# Side-chain changes in an antibody against a DUF3876 protein

The target is a DUF3876 domain-containing protein from Bacteroidales, possibly a single domain of it.

Target sequence: MKRKINHPNTPRLMKRIKKDYLFFNLFSIVGTWESINLNPTVIIYRNDKEYLLSIIYVSETTKQASPATYEIQQDGSQYFIATASKRLYVDYDSAKDVLSISSLGDYLRN

Its site spans strands and loops, mixing hydrophobic, polar and charged side chains. The binder is an antibody Fv.

Starting design: VH: QVQLVQSGAEVKKPGASVKVSCKASGYTGKKEVIHWVRQAPGQGLEWMGYILPAVGYIKYNEKFRGKATMTSDTSASTAYMELSSLRSDDTAVYYCARRGSTSKSFEYWGQGTTVTVSS VL: DIVMTQSPSTLSASVGDRVTITCKASQDVSSYLAWYQQKPGKAPKLLISDATTLESGVPSRFSGSGSGTEFTLTISSLQPDDFATYFCQQNYETPTTFGQGTKLEIK

A model of the two together, with the target as the first chain:
Amino acid sequence: MKRKINHPNTPRLMKRIKKDYLFFNLFSIVGTWESINLNPTVIIYRNDKEYLLSIIYVSETTKQASPATYEIQQDGSQYFIATASKRLYVDYDSAKDVLSISSLGDYLRN
Amino acid sequence: QVQLVQSGAEVKKPGASVKVSCKASGYTGKKEVIHWVRQAPGQGLEWMGYILPAVGYIKYNEKFRGKATMTSDTSASTAYMELSSLRSDDTAVYYCARRGSTSKSFEYWGQGTTVTVSS
Amino acid sequence: DIVMTQSPSTLSASVGDRVTITCKASQDVSSYLAWYQQKPGKAPKLLISDATTLESGVPSRFSGSGSGTEFTLTISSLQPDDFATYFCQQNYETPTTFGQGTKLEIK
């Protein structure tokens, strides 16, 4: 979200317990990511108002790429993608520039 | 080409600690990732985790969290793994390993460091 | 964690034999599977990555096949240098995990 914390900022909100907002903005993770766990390359990009995550499967036989594309969604303080079988949570260590996607593991920016 | 040279064999008593080193030579880009793998006598291989020395990022296999501590010295191109509170079932050969530039598997392995823990 | 189960655990064969070793994953690992050869006192040696890709310098008598949950390493004509222990490894999910090994012995 462009706005920090995904809400319109209101001064009265500061009196509540700090909402558990996201540790990073999605624009920070736009780019191409190579898996440390030897999984397929991941591309994160913005399409209009949405941030998309494409897992780039490459056929060993034809050498053709077959992307599986997911909208990055938000569940409270966490980002995730919803695959057919499960949610995979998207996390980012901004100090070390490492992307993490649940059991798929960690990724380095290309 | 890439070589991984490990420190020599260690014999330790229960309760002691040991620090195994893995010196990398050859090309070491900013994507260098050093993995650690153990092999108990007569057993298979178990992945312990990795370290990304350029930024100090570490991922542990949860099985070894608290037992193993990974560090690195970038100026010496050396990764370290320390095992604490050694027990006899920590007796194993410990390998460092690295992915190949084109292969998606562990193409480069250190020679292994035998750690023996005996009372 | 994904469990990798190899069969058989021990295989006796003669030089010239065709040998097949199987690796089964507890979950779909796509094609992210590697095969290693290990001789006593030595580090594992990578033979095959991505289920079927023969690594540079590995003899063409070695081949890999399979996807999903079942994978096979085949040695088409066994040579004396091939007597060793073989491991599979899934590279799909963390933690990466290995099969328990298949020891290939001289008959």
């Amino acid at each position: 979200m462009k706005r920090k914390i995904n809400h319109p900022n209101t001064p009265r909100l500061m009196k509540r317990i700090k909402k558990d907002y996201l540790f990073f903005n999605l624009f920070s993770i736009v780019g191409t990511w190579e898996s440390i766990n030897l999984n397929p390359t991941v591309i994160i990009y913005r399409n209009d108002k949405e941030y998309l995550l494409s897992i780039i499967y490459v056929s060993e036989t034809t050498k053709q790429a077959s992307p599986a594309t997911y909208e990055i969604q938000q569940d409270g303080s966490q980002y995730f993608i919803a695959t057919a079988s499960k949610r995979l949570y998207v996390d980012y260590d901004s100090a070390k520039d490492v992307l993490s996607i649940s059991s798929l593991g960690d990724y380095l920016r290309n | 080409q890439v070589q991984l040279v490990q420190s020599g064999a260690e014999v330790k008593k229960p309760g002691a600690s040991v620090k195994v080193s893995c010196k990398a030579s050859g090309y070491t880009g900013k994507k260098e990732v050093i993995h650690w793998v153990r092999q108990a006598p007569g057993q298979g291989l178990e992945w312990m985790g990795y370290i990304l020395p350029a930024v100090g990022y570490i991922k542990y296999n949860e099985k070894f969290r608290g037992k193993a501590t990974m560090t690195s010295d970038t100026s010496a191109s050396t990764a370290y793994m320390e095992l604490s509170s050694l027990r006899s079932d920590d007796t194993a050969v410990y390998y460092c390993a690295r992915r190949g530039s084109t292969s998606k598997s562990f193409e480069y392995w250190g020679q292994g460091t035998t750690v023996t823990v005996s009372s | 964690d994904i469990v990798m189960t190899q069969s058989p655990s021990t295989l006796s064969a003669s030089v010239g034999d065709r040998v097949t070793i199987t690796c089964k994953a507890s979950q779909d690992v796509s094609s992210y599977l590697a095969w290693y050869q290990q001789k006593p006192g030595k580090a594992p040696k990578l033979l095959i990555s991505d289920a079927t890709t023969l690594e540079s310098g590995v003899p063409s008598r070695f081949s890999g096949s399979g996807s999903g949950t079942e994978f096979t390493l085949t040695i088409s004509s066994l040579q004396p240098d091939d007597f060793a222990t073989y491991f599979c490894q899934q590279n799909y999910e963390t933690p990466t995990t290995f099969g328990q090994g298949t020891k290939l012995e001289i008959k």

The site includes target Asp93, Val98, Ser100, Asp106 and Leu108 in strands, and Ile36 through Asn39, Glu60, Lys86, Lys96 and Ser103 in loops. Binder residues always carry VH or VL; all others are the target's. Numbering is sequential along each chain and follows no antibody scheme.

Nothing here is measured: every structure and outcome is predicted. Each candidate is built from and compared with the template, the best design so far.

## Candidate 1

Q: Rate VH Tyr57 to Lys with VL Asp50 to Glu: helps, hurts, or neutral?

A: Hurts, by prediction. In the template, VH Tyr57 rests against target Lys96, Val98 and Asp106 and hydrogen-bonds to Asp106, while VL Asp50 sits near the like-charged Glu60. The candidate has no reliable pose. Losing the ring may matter, but the two changes cannot be separated.

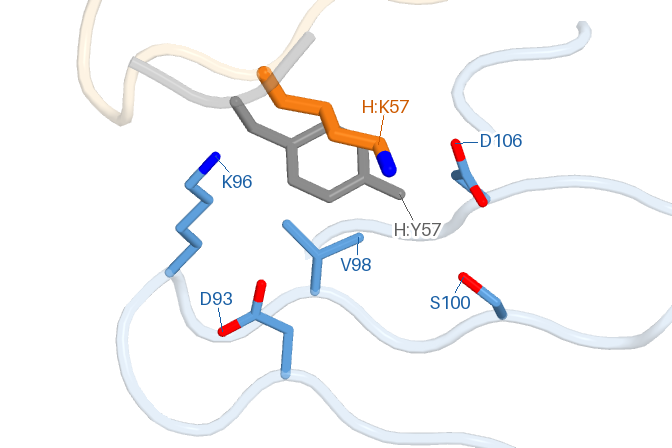
VH Tyr57 to Lys, with the old side chain gray, the new one orange, and target Asp93, Lys96, Val98, Ser100 and Asp106 blue. These views use one predicted model apiece and draw its polar contacts as dashes; the discussion ignores those that don't recur across predictions.

## Candidate 2

Q: How is binding affected by VL Ser31 to Lys with VL Asn91 to Thr?

A: It isn't, really, in the model, so the template stays. Neither residue at VL 31 makes a lasting contact. VL Thr91, similar in size to asparagine, still touches target Leu38, although VH Lys104 stops doing so.

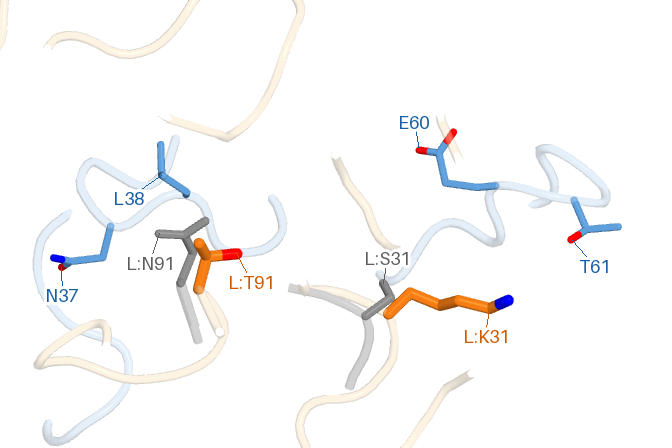
VL Asn91 to Thr and VL Ser31 to Lys, with target Asn37, Leu38, Glu60 and Thr61.

## Candidate 3

Q: Is it true, as my colleague thinks, that VH Val55 to Trp weakens predicted binding?

A: Yes, it is predicted to be far weaker. VH Val55, in CDR-H2, lies against target Lys96. The candidate cannot be placed with confidence, perhaps because the bulky indole lacks room.

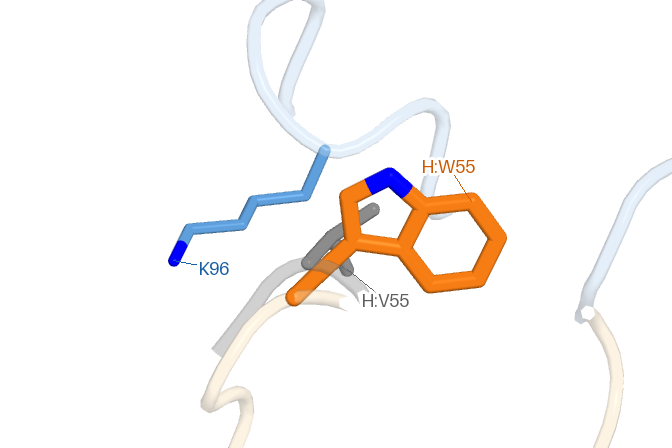
VH Val55 to Trp, with target Lys96.

## Candidate 4

Q: Does VH Arg99 to Lys compromise recognition of the target?

A: No, predicted recognition is about the same, and arginine stays. Lysine preserves this CDR-H3 position's contact with target Leu38. A hydrogen bond to the Ser35 backbone disappears, as does VH Lys104's contact with Leu38, suggesting that neither is essential.

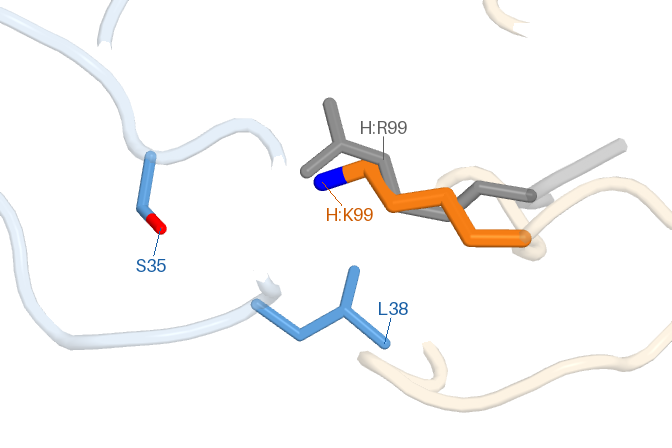
VH Arg99 to Lys, with target Ser35 and Leu38.

## Candidate 5

Q: Rate VH Lys31 to Tyr with VH Tyr57 to Glu: helps, hurts, or neutral?

A: Hurts greatly, by prediction, and no dependable pose emerges. In the template, VH Lys31 touches target Leu108 and VH Tyr57 bonds to Asp106. Glutamate would replace a ring with a negative charge beside that aspartate, a plausible penalty, though either change could be responsible.

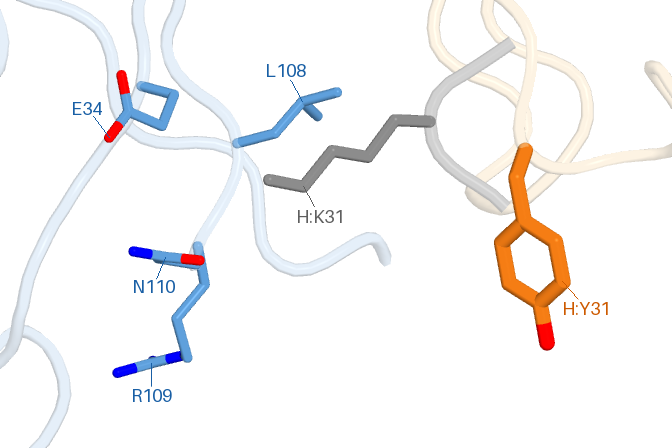
VH Lys31 to Tyr, laid onto the template's pose, with target Glu34, Leu108, Arg109 and Asn110.

## Candidate 6

Q: How is binding affected by VH Tyr50 to Asp with VH Leu52 to Gly?

A: Very negatively, in the model. VH Tyr50 touches target Ile36 and hydrogen-bonds to Asp106, while VH Leu52 meets Leu108. The new pose is uncertain, but the pair probably strips away hydrophobic packing and sets acid against acid.

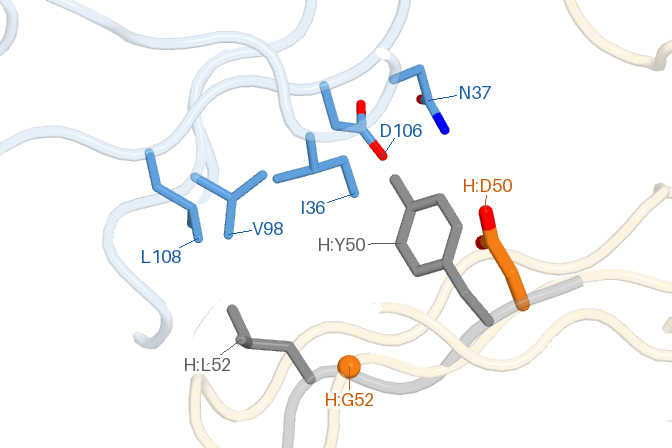
VH Tyr50 to Asp and VH Leu52 to Gly, with target Ile36, Asn37, Val98, Asp106 and Leu108.

## Candidate 7

Q: My colleague expects poorer binding from VH Ile58 to Ala with VL Ser31 to Lys. Do you agree?

A: No, predicted binding is stronger, and this becomes the template. Neither position steadily touches the target before or after, but the pose shifts. VH Tyr57 gains a hydrogen bond to target Ser100, VH Lys104 gains one to Asn39, and VH Lys31 replaces VH Val33 against Ile36. VH Tyr50 loses its packing against Asp106, and VH Arg99 its bond to Ser35. The benefit seems indirect, and neither change is tested alone.

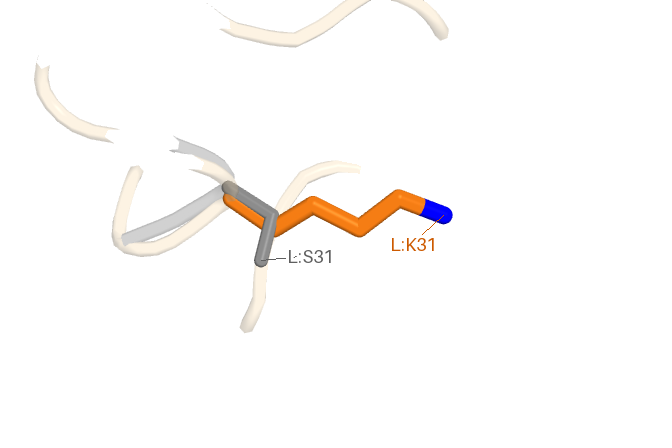
VL Ser31 to Lys, with the old binder laid onto the new pose and no target residue near enough to draw.

## Candidate 8

Q: Does VH Arg99 to Ser with VL Glu93 to Arg compromise recognition?

A: Yes, predicted recognition suffers badly. The short serine gives up contact with target Leu38, and VL Glu93's salt bridge with Lys86 becomes a meeting of positive charges. Both could contribute, as could the loss of VH Gly56's backbone hydrogen bond to Lys96.

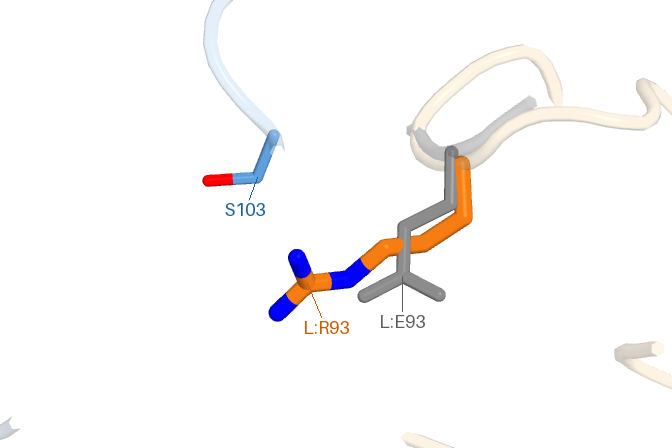
VL Glu93 to Arg, with target Ser103 and the old binder laid onto the new pose.

## Candidate 9

Q: Rate VH Val55 to Ile with VH Arg99 to Tyr: helps, hurts, or neutral?

A: Hurts, by prediction. VH Ile55 makes a backbone hydrogen bond to target Lys96, which valine only grazes, and VH Tyr99 adds Asn37 to the existing Leu38 contact. However, VH Gly56 loses its bond to Lys96 and VH Tyr57 its bond to Ser100. The larger side chains may unsettle their neighbours.

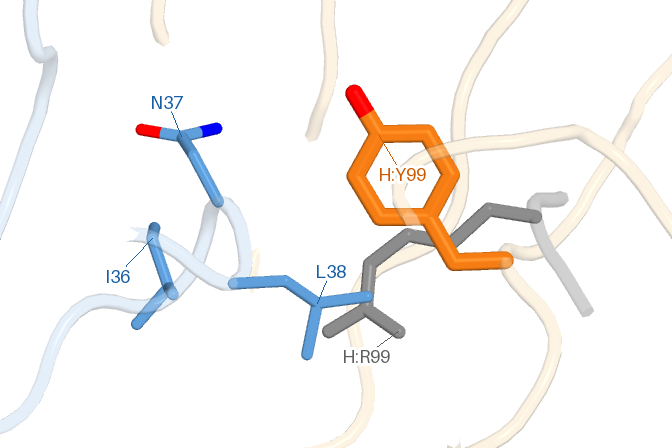
VH Arg99 to Tyr, with target Ile36, Asn37 and Leu38.

## Candidate 10

Q: How is binding affected by VH Tyr50 to Arg with VL Thr94 to Val?

A: Hardly at all, in the model, so neither change is kept. VH Arg50 trades contact with target Ile36 and a hydrogen bond to Asp106 for a salt bridge with Asp106. VL Val94 loses threonine's packing and backbone bond with Ser103, and VH Tyr57 loses both hydrogen bonds. Gains and losses may cancel.

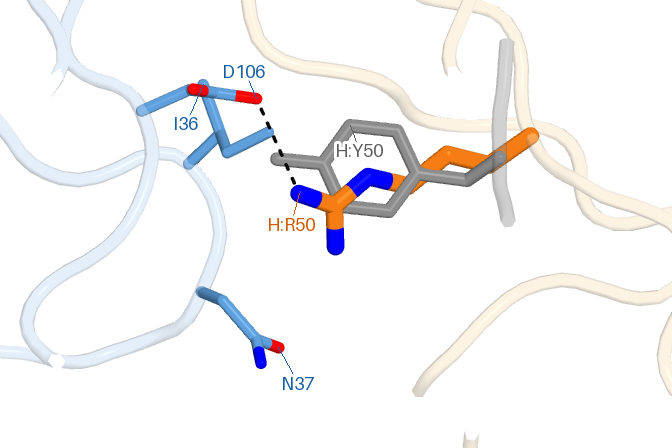
VH Tyr50 to Arg, with target Ile36, Asn37 and Asp106.

## Candidate 11

Q: Is my colleague right to expect poorer binding from VH Lys104 to Phe?

A: Yes, predicted binding is much poorer. This CDR-H3 lysine touches target Leu38 and hydrogen-bonds to Asn39. Phenylalanine lies against Asn37 and Leu38, but its ring cannot supply that bond, and the pose shifts. This loop seems to prefer a flexible, polar partner here.

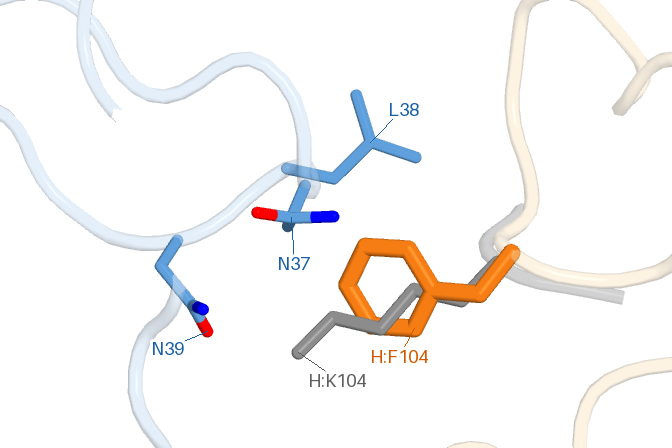
VH Lys104 to Phe, with target Asn37, Leu38 and Asn39.

## Candidate 12

Q: Does VH Leu52 to Phe compromise recognition?

A: Yes, severely, by prediction. Both side chains touch target Ile36 and Leu108. Nearby, VH Val33 replaces VH Lys31 against Ile36, and VH Val55 gains a backbone bond to Lys96. These contacts do not explain the drop; leucine's shape may simply fit better.

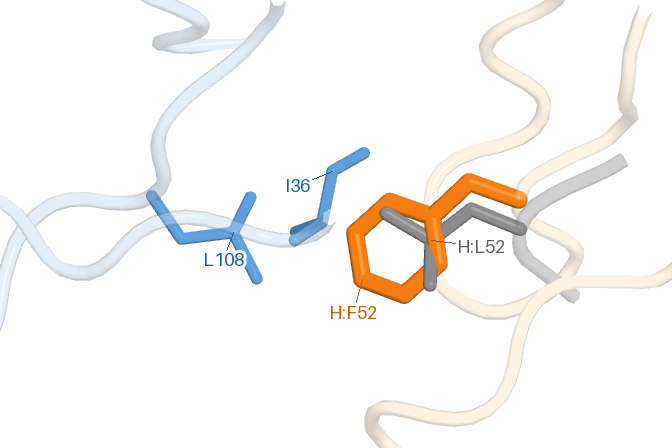
VH Leu52 to Phe, with target Ile36 and Leu108.

## Candidate 13

Q: Rate VH Tyr57 to Phe with VH Ser103 to Thr: helps, hurts, or neutral?

A: Helps, by prediction, and both changes enter the template. Phenylalanine keeps the packing against target Lys96, Val98 and Asp106 without tyrosine's bonds to Ser100 and Asp106, suggesting that the ring matters more than the hydroxyl. VH Lys59 gains packing against Asp106. VH 103 only brushes Leu38 either way, but its contribution cannot be excluded.

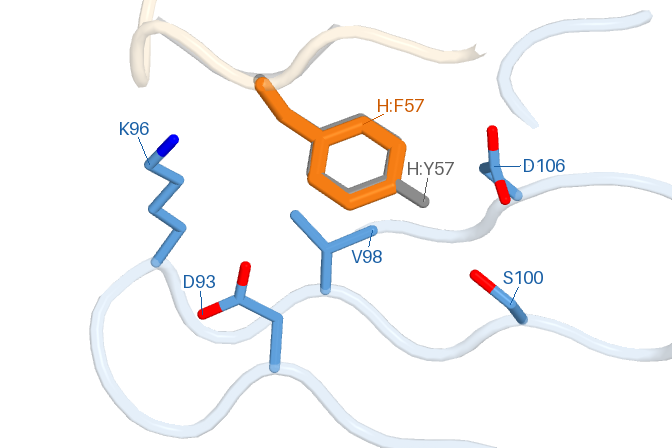
VH Tyr57 to Phe, with target Asp93, Lys96, Val98, Ser100 and Asp106.

## Candidate 14

Q: How is binding affected by VH Phe57 to Arg with VH Ser101 to Gln?

A: Very negatively, in the model. Arginine forms salt bridges with target Asp93 and Asp106 and bonds to Ser100, but abandons Lys96. VH Lys59 loses its own bridge to Asp106, and VH Gly56 its bond to Lys96. VH 101 just grazes Leu38 before and after. Although not tested alone, arginine may displace more useful interactions than it adds.

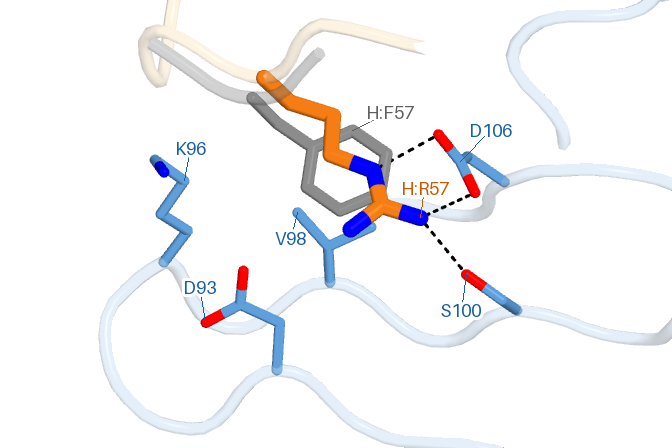
VH Phe57 to Arg, with target Asp93, Lys96, Val98, Ser100 and Asp106.

## Candidate 15

Q: My colleague thinks VL Thr96 to Tyr weakens predicted binding. Is that true?

A: No, it is predicted to strengthen binding, and the change is kept. This CDR-L3 threonine has no stable contact, whereas the longer tyrosine hydrogen-bonds to target Asn37. VH Arg99 also engages Asn37, and VH Val55 meets Leu108. These gains apparently outweigh the lost contacts of VL Thr94 with Ser103 and VH Lys104 with Leu38.

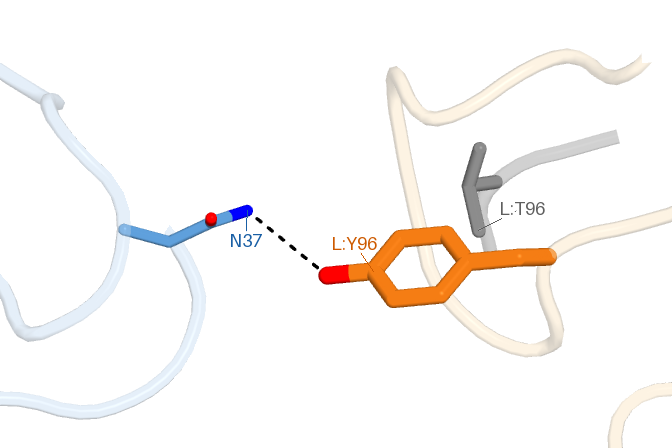
VL Thr96 to Tyr, with target Asn37.

## What the target wants

Candidate 15 is the overall best, predicted to bind far better than the start. It carries VH Tyr57 to Phe, VH Ile58 to Ala, VH Ser103 to Thr, VL Ser31 to Lys and VL Thr96 to Tyr.

Final design: VH: QVQLVQSGAEVKKPGASVKVSCKASGYTGKKEVIHWVRQAPGQGLEWMGYILPAVGFAKYNEKFRGKATMTSDTSASTAYMELSSLRSDDTAVYYCARRGSTTKSFEYWGQGTTVTVSS VL: DIVMTQSPSTLSASVGDRVTITCKASQDVSKYLAWYQQKPGKAPKLLISDATTLESGVPSRFSGSGSGTEFTLTISSLQPDDFATYFCQQNYETPYTFGQGTKLEIK

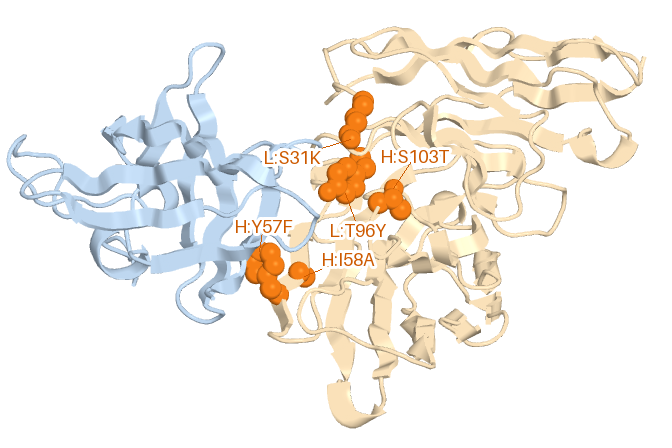
The final complex, with the target pale blue, the binder pale orange, and side chains that differ from the start as orange spheres.

The predictions favor a closely fitted CDR-H2: an uncharged aromatic ring at VH 57 against target Lys96, Val98 and Asp106, leucine at VH 52 against Ile36 and Leu108, and compact valine at VH 55. Around it, they favor hydrogen-bonding partners, with VH Tyr50 serving Asp106, and VL Tyr96, VH Arg99 and VH Lys104 serving the Asn37 to Asn39 loop. Lysine is also tolerated at VH 99 in the starting design. The confidently modelled final interface pairs opposite charges too: VH Lys59 with Asp106, VL Glu93 with Lys86, and VL Lys31 with Glu60.

The predictions disfavor bulky aromatics at VH 52, VH 55 and VH 104. Less certainly, because the changes come in pairs, they argue against charge at VH 57, an acid at VH 50, glycine at VH 52, serine or tyrosine at VH 99, and positive charge at VL 93.